# Designing a minibinder for an acyl-CoA thioesterase

The target is an acyl-CoA thioesterase from Azovibrio restrictus.

Target sequence: MPKEENMFGDIFGGWVMAHVDLAGGVEAMRYSRGRVATVAVNAFQFHQPVSSGDVVSFYARVLSVGRTSMTIAVEVYAERHPQNPVTVKVTEATLTYVAMGPDGNKRDVPRENA

Starting binder: MERDKPVMLARPPDEEGRVSPDNAVAYFDEDLSDEENFEESLEIVRELYPDLSEEEVRRMVREGFRRLRERGYR

Co-folded model of the target and the binder:
Amino acid sequence: MPKEENMFGDIFGGWVMAHVDLAGGVEAMRYSRGRVATVAVNAFQFHQPVSSGDVVSFYARVLSVGRTSMTIAVEVYAERHPQNPVTVKVTEATLTYVAMGPDGNKRDVPRENA
Amino acid sequence: MERDKPVMLARPPDEEGRVSPDNAVAYFDEDLSDEENFEESLEIVRELYPDLSEEEVRRMVREGFRRLRERGYR
């Protein structure tokens, strides 16, 4: 699956998108205690590109929970110049995941916080 | 969004897509043990970089946790 829509100047845009989805997905898996599937990218805003050598941090939190779905906010920051670090905001996104059962059908998100 | 700690740290590969221990990845969850977080990070690296040997995977994850400790996260 190509995600290098900018192969010359920003091959890392696809890398960021893949890692945003991974970060949101692991948060959703933790919250729902099981497998999830991505069903939507509700919003995705790029602010700054990443560069080789950056340390990129991914932050995720649950915004809302439906019966089988979870909306996750992801924010991404890059730290540059390790000797004199500068942190920049790379992206922010909102993604929707659904909880999946072992049979491949949707399952309810556990209701312990509902 | 208020940030306390990231759920994941990673470094992008070089421009040719080559990976090294410096492309370290560490997933961590405050509610998991260090061993559990290490194992989850291994699974993440295996998925991201399926061509790496197990030794390379483990080295990359160890580097990821070293970077977390240097930054004071864990």
């Amino acid at each position: 699956m190509p995600k290098e829509e900018n192969m010359f100047g920003d091959i890392f845009g696809g890398w960021v998108m893949a890692h945003v989805d991974l970060a949101g997905g692991v948060e959703a898996m933790r919250y729902s205690r099981g497998r999830v599937a991505t069903v939507a990218v509700n919003a995705f805003q790029f602010h700054q590109p990443v560069s080789s050598g950056d340390v990129v941090s991914f932050y995720a939190r649950v915004l809302s929970v439906g019966r089988t779905s979870m909306t996750i906010a992801v924010e991404v920051y890059a730290e540059r110049h390790p000797q004199n670090p500068v942190t920049v905001k790379v992206t922010e996104a909102t993604l929707t995941y659904v909880a999946m059962g072992p049979d491949g059908n949707k399952r309810d998100v556990p209701r312990e916080n509902a | 969004m208020e940030r306390d700690k990231p759920v994941m740290l990673a470094r992008p590969p070089d421009e040719e897509g080559r990976v090294s221990p410096d492309n370290a990845v560490a997933y961590f969850d405050e509610d998991l043990s260090d061993e559990e977080n290490f194992e989850e990070s291994l699974e993440i690296v295996r998925e991201l970089y399926p061509d790496l040997s197990e030794e390379e995977v483990r080295r990359m994850v160890r580097e990821g946790f070293r970077r977390l400790r240097e930054r004071g996260y864990r």

Every structure and binding outcome here comes from computation, and nothing was measured.

## The target's helix and strand edge

Is binding preserved with Y27W and I44M? The binder's Tyr27 rests on target Val26, and its Ile44 on target Leu22 and Val26.

Prediction: Yes, essentially preserved, and the starting design is kept. Both replacements keep those contacts, probably because they remain hydrophobic, and binder Tyr49 gains a hydrogen bond to target Trp15.

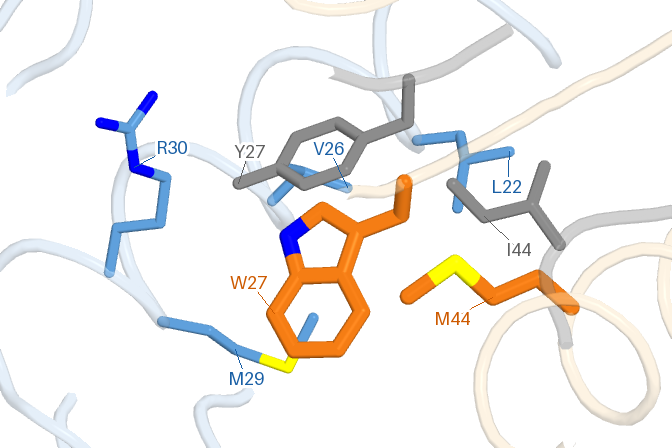
Y27W and I44M near target Leu22, Val26 and Arg30, with old side chains gray, new ones orange and target residues blue. Only one of the repeated predictions is pictured each time, with dashes for its possible hydrogen bonds; only those that persist from model to model count as bonds in the text.

Which way does affinity move with M8R, R11F and P12F? Binder Met8 packs against target His19, Leu22, Ala23 and Phe58, pairing backbones with Phe58. Binder Arg11 touches target Val55 and hydrogen-bonds to the Gly53 backbone, while binder Pro12 meets target Phe12, Trp15 and Val50.

Prediction: Downward. No reliable complex emerges. Placing a charge in a largely nonpolar pocket may hurt, but any of the three substitutions could be responsible.

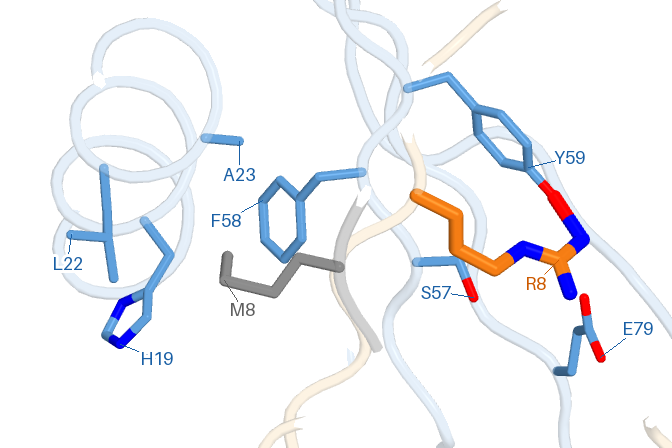
M8R near target His19, Leu22, Ala23 and Phe58.

What outcome is expected from M8F and R71N? Binder Met8 fills that pocket, and binder Arg71 forms a salt bridge with target Glu79.

Prediction: Likely impaired, with the binder's placement uncertain. A rigid ring may fit poorly, and neutral asparagine cannot form the salt bridge.

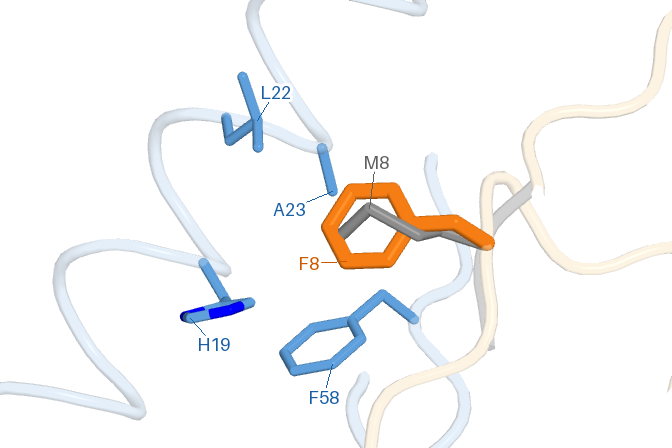
M8F near target His19, Leu22, Ala23 and Phe58.

## The loops around target Trp15

Does P12N favour or disfavour complex formation? Binder Pro12 nestles against target Phe12, Trp15 and Val50.

Prediction: Disfavoured, and no dependable binding mode appears. Proline's ring suits aromatic neighbours and stiffens the loop, and polar asparagine probably gives up both advantages.

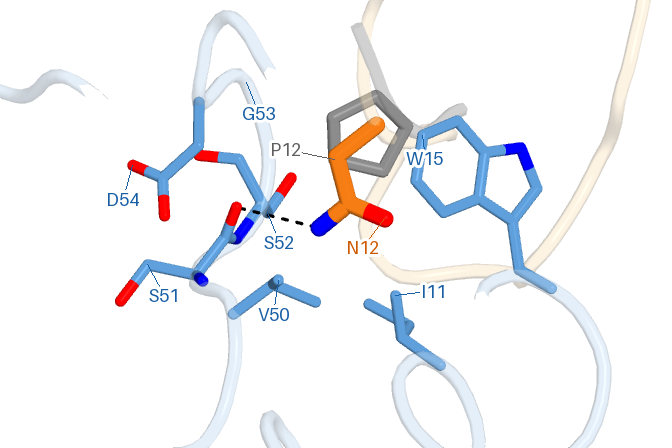
P12N near target Trp15 and Val50.

Should Y49L be prioritized? Binder Tyr49 only grazes target Trp15.

Prediction: No, expected binding falls, and the binder finds no convincing position. So faint a contact does not explain the loss.

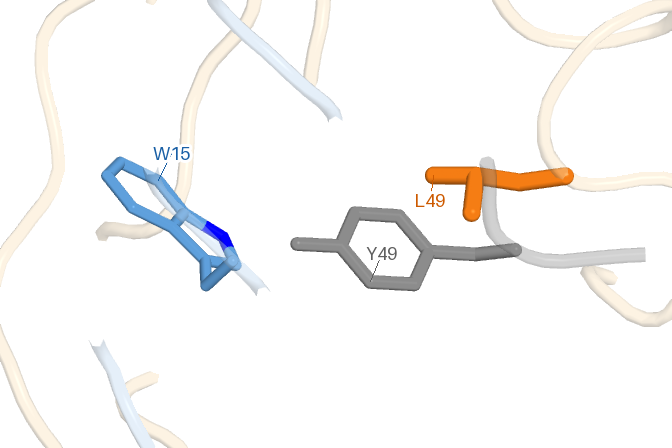
Y49L beside target Trp15, with the variant overlaid on the earlier pose.

## The binder's N-terminus and first helix

Does binding survive K5W, M8V and L9S? Binder Lys5 brushes target Tyr59, Met8 occupies the pocket by target Phe58, and Leu9 lies against target Ser57.

Prediction: No, it is reduced, and the complex is poorly defined. Valine and serine may leave too little packing along the strand, though tryptophan could also contribute.

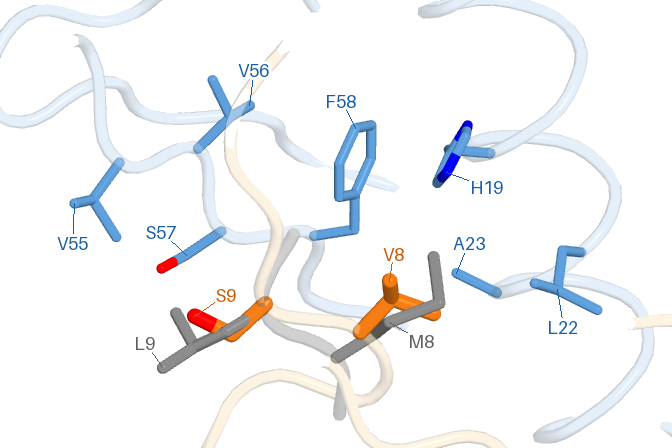
M8V and L9S near target His19, Ala23, Ser57 and Phe58.

Where do E2R, P6G and E40I take affinity? Binder Pro6 packs against target Tyr59, while binder Glu2 and Glu40 make no lasting contact.

Prediction: Sharply upward, and this candidate becomes the best design so far. Binder Arg2 stays free, Gly6 skims target Phe58 through Ala60, and Ile40 grazes target Val26 and Arg30. Binder Val7 shifts onto target Tyr59, giving up its Ala60 contact and backbone bond to Phe58, while binder Met8 leaves target Leu22. Glycine may let the strand resettle, and isoleucine suits nonpolar Val26, but their effects cannot be separated.

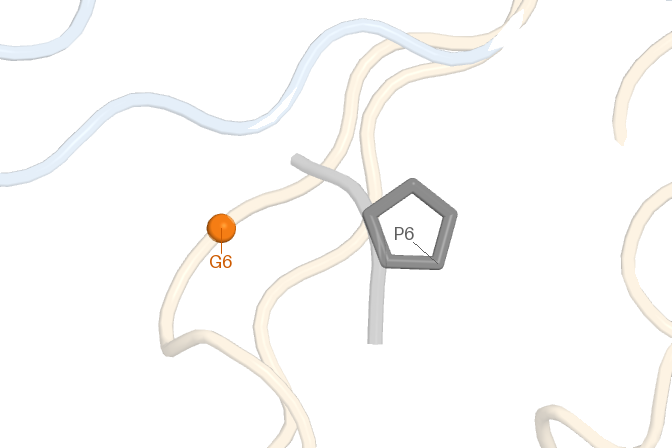
P6G, with the old binder overlaid on the new pose and no target residue close enough to draw.

How should K5E and E47R compare with the best design so far? Binder Lys5 now has no stable partner, and binder Glu47 touches target Leu22.

Prediction: Likely improved, and both are carried forward. Binder Glu5 lightly meets target Tyr59 and Ala60, Arg47 keeps the Leu22 contact, and Ile40 settles onto target Val26. Neither new charge forms a salt bridge here, so the cause is unclear.

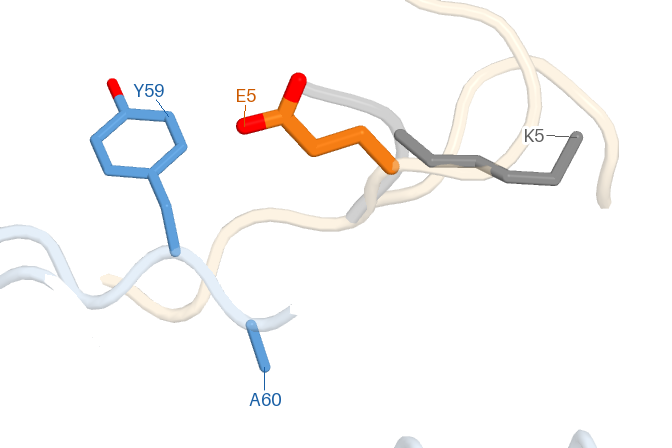
K5E near target Tyr59 and Ala60.

## The loop after the binder's first strand

Is the complex favoured or disfavoured by D14W? Binder Asp14 sits at the fringe of target Phe12 and Ser52.

Prediction: Strongly disfavoured, with no trustworthy pose. The bulky indole may crowd this corner or distort the loop that carries binder Pro12 and Pro13.

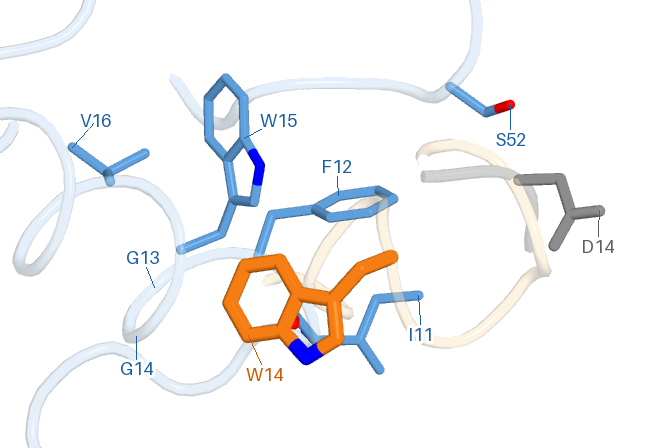
D14W near target Phe12, Trp15 and Ser52, with the variant overlaid on the earlier pose.

Is a candidate with R11K and Y49E worth making? Binder Arg11 hydrogen-bonds to the target's Gly53 backbone and touches Val55. Binder Tyr49 brushes target Trp15 and His19.

Prediction: No, expected binding falls steeply. Lys11 touches both of arginine's partners but lacks the hydrogen bond, Glu49 makes no steady contact, and binder Tyr27 loses a hydrogen bond to target Arg30. Keeping the positive charge at position 11 may not be enough, although losing Tyr49 could itself explain the drop.

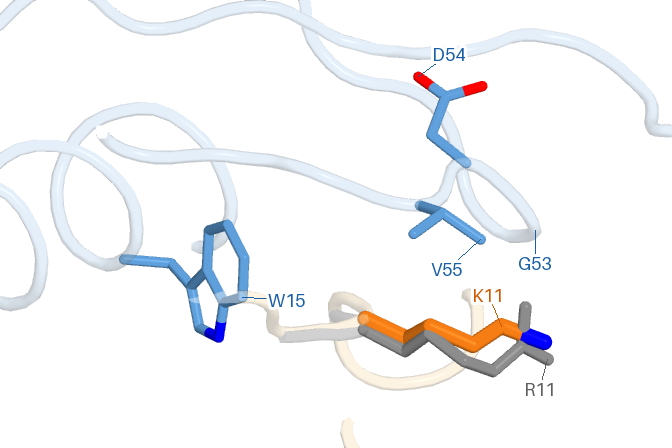
R11K near target Gly53, Asp54 and Val55.

## The central pocket and its rim

Is binding maintained with G6I, I40Y and Y49F? Binder Gly6 skims target Phe58 through Ala60, Ile40 rests on target Val26, and Tyr49 grazes target Trp15 and His19.

Prediction: No, it is greatly reduced, and no clear arrangement emerges. Added bulk at position 6 or 40 may obstruct the fit, and the tyrosine hydroxyl at 49 may also matter.

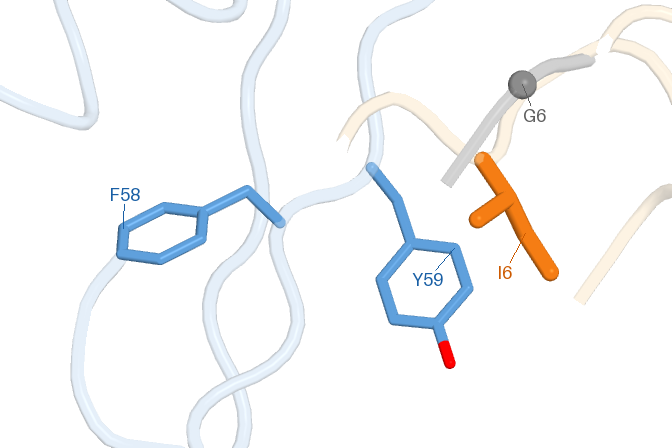
G6I near target Phe58 and Tyr59.

In which direction do M8Y and L32E shift affinity? Binder Met8 contacts target His19, Ala23 and Phe58, and binder Leu32 leans on target Arg30.

Prediction: Far downward. Tyr8 adds a hydrogen bond to target His19 and reaches Leu22, and Glu32 forms a salt bridge with target Arg30. However, binder Tyr27, Ile40 and Arg47 lose their links to target Arg30, Val26 and Leu22, respectively. The larger ring may wedge the surfaces apart, outweighing the new bonds.

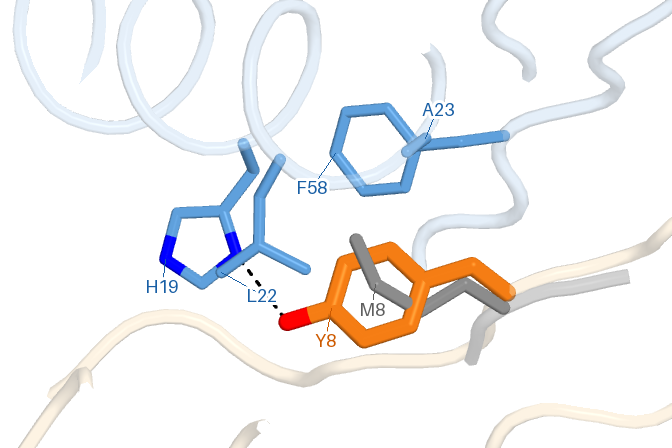
M8Y near target His19, Leu22, Ala23 and Phe58.

What is expected of L32I, L48S and R71Q? Binder Leu32 touches target Arg30, and Leu48 covers target His19 and Leu22. Binder Arg71 meets target Val55, hydrogen-bonds to Ser57 and pairs with Glu79.

Prediction: Likely severely impaired. Ile32 and Ser48 barely reach the target, and Gln71 retains only Glu79, through packing and a hydrogen bond. Binder Met8 regains target Leu22, but that probably cannot offset the lost packing and salt bridge.

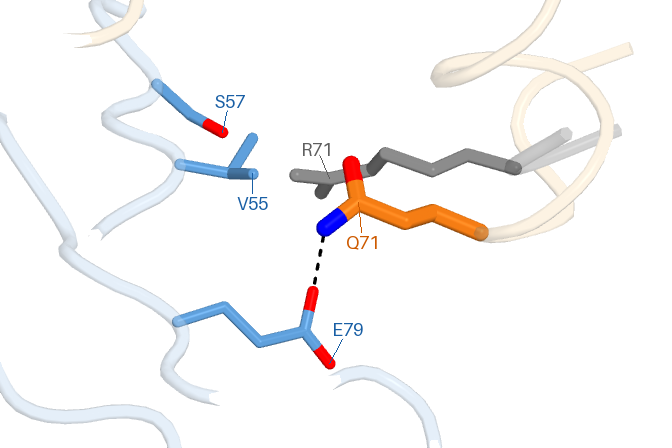
R71Q near target Val55, Ser57 and Glu79.

Do M8L and D29N favour or disfavour association? Binder Met8 sits among target His19, Ala23 and Phe58, while binder Asp29 forms a salt bridge with target Arg30.

Prediction: They favour it, and both join the best design so far. Leu8 keeps methionine's contacts, and Asn29 trades the salt bridge for a hydrogen bond to target Glu27. Binder Tyr27 loses its bond to target Arg30, and binder Arg47 leaves target Leu22. Leucine may fill the pocket with less flexibility to lose, or asparagine may relieve repulsion from Glu27.

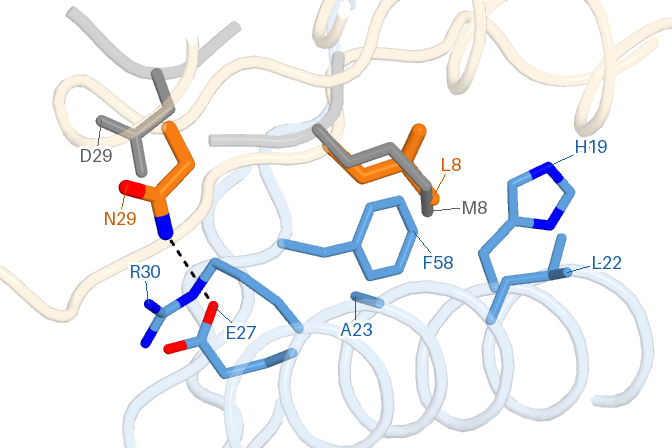
M8L and D29N near target His19, Ala23, Glu27, Arg30 and Phe58.

## The binder's two strands

Does Y27N deserve priority? Binder Tyr27 packs against target Val26 and now hydrogen-bonds to target Glu27.

Prediction: Yes, expected binding rises, and the substitution is kept. Asn27 hardly touches Val26. Farther away, binder Arg2 gains packing on target Tyr59 and a salt bridge to Glu75, while binder Glu5 leaves Tyr59 and pairs with target Arg61. Removing the ring may allow a small repositioning that suits these charges.

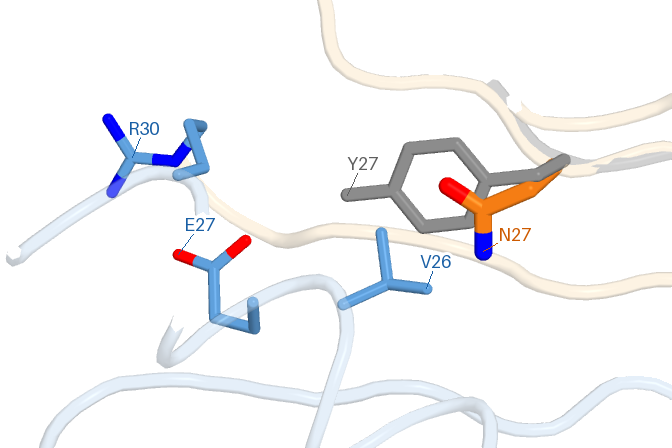
Y27N near target Val26, Glu27 and Arg30.

Is binding preserved with G6A, L8R and L48V? Binder Gly6 now pairs backbones with target Ala60, Leu8 fills the pocket by target Phe58, and Leu48 covers target His19 and Leu22.

Prediction: No, it is much reduced, leaving no credible pose. Arginine again may be ill suited to the pocket, though alanine could disturb the strand and valine shortens a packing side chain.

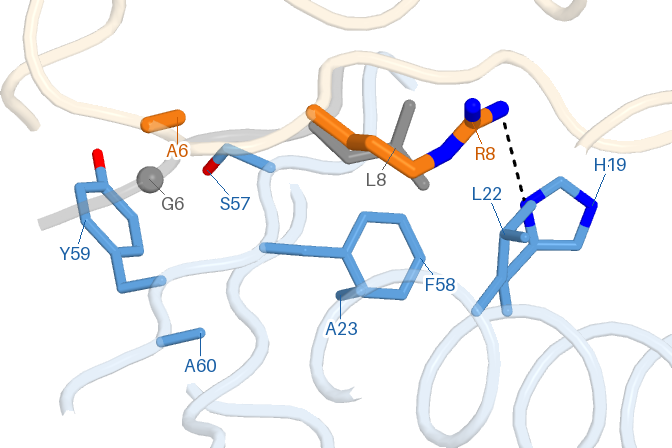
G6A and L8R near target His19, Ala23, Phe58 and Ala60.

How does affinity respond to A10L and N27P? Binder Ala10 tucks against target Trp15 and pairs backbones with target Val56. Binder Asn27 just reaches target Val26.

Prediction: It drops sharply, and the binding mode is unresolved. Leucine may be too large beside Trp15, and proline, lacking a backbone NH, may disrupt the binder's second strand.

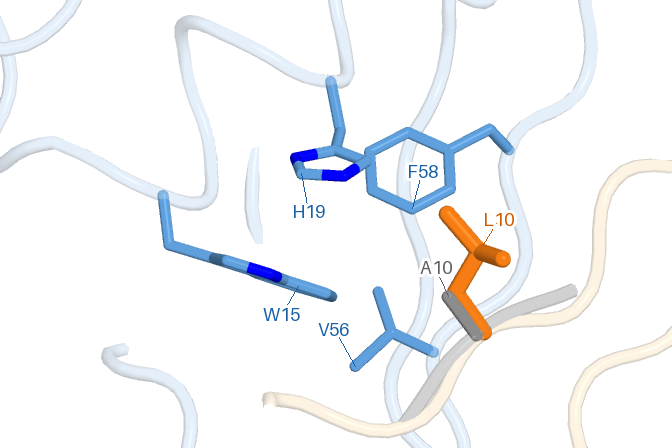
A10L near target Trp15, His19, Val56 and Phe58.

## The overall interface

The best design carries E2R, K5E, P6G, M8L, Y27N, D29N, E40I and E47R, and is predicted to bind far better than the start, with a confidently modelled interface.

Final binder: MRRDEGVLLARPPDEEGRVSPDNAVANFNEDLSDEENFEISLEIVRRLYPDLSEEEVRRMVREGFRRLRERGYR

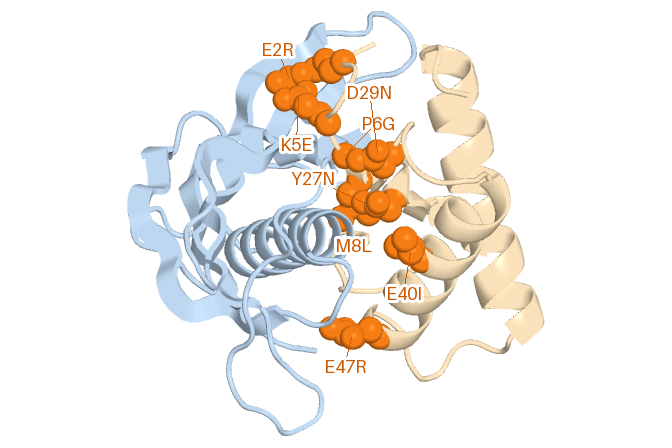
The final complex, with the target pale blue, the binder pale orange and the substituted side chains as orange spheres.

The predictions favour a binder strand that pairs Gly6, Leu8 and Ala10 with the backbone of target Ala60, Phe58 and Val56. They lean toward small residues at binder positions 6 and 10 and a medium aliphatic one at 8, though these were only changed alongside other positions. Binder Pro12 and Pro13 cover target Phe12 and Trp15, while aliphatic Ile40, Ile44 and Leu48 cover the target helix at Val26, Leu22 and His19.

At the edges, the favoured design pairs binder Arg2, Glu5, Asp31 and Arg71 with target Glu75, Arg61, Arg30 and Glu79, respectively. It has neutral, polar asparagines at binder positions 27 and 29, and retains Arg11 and Tyr49.

The clearest predicted liabilities in the binder are asparagine at 12, tryptophan at 14 and leucine at 49, each harmful alone. Combined substitutions also argue against charged or aromatic residues at 8, shorter side chains at 48 and giving up the salt bridge at 71.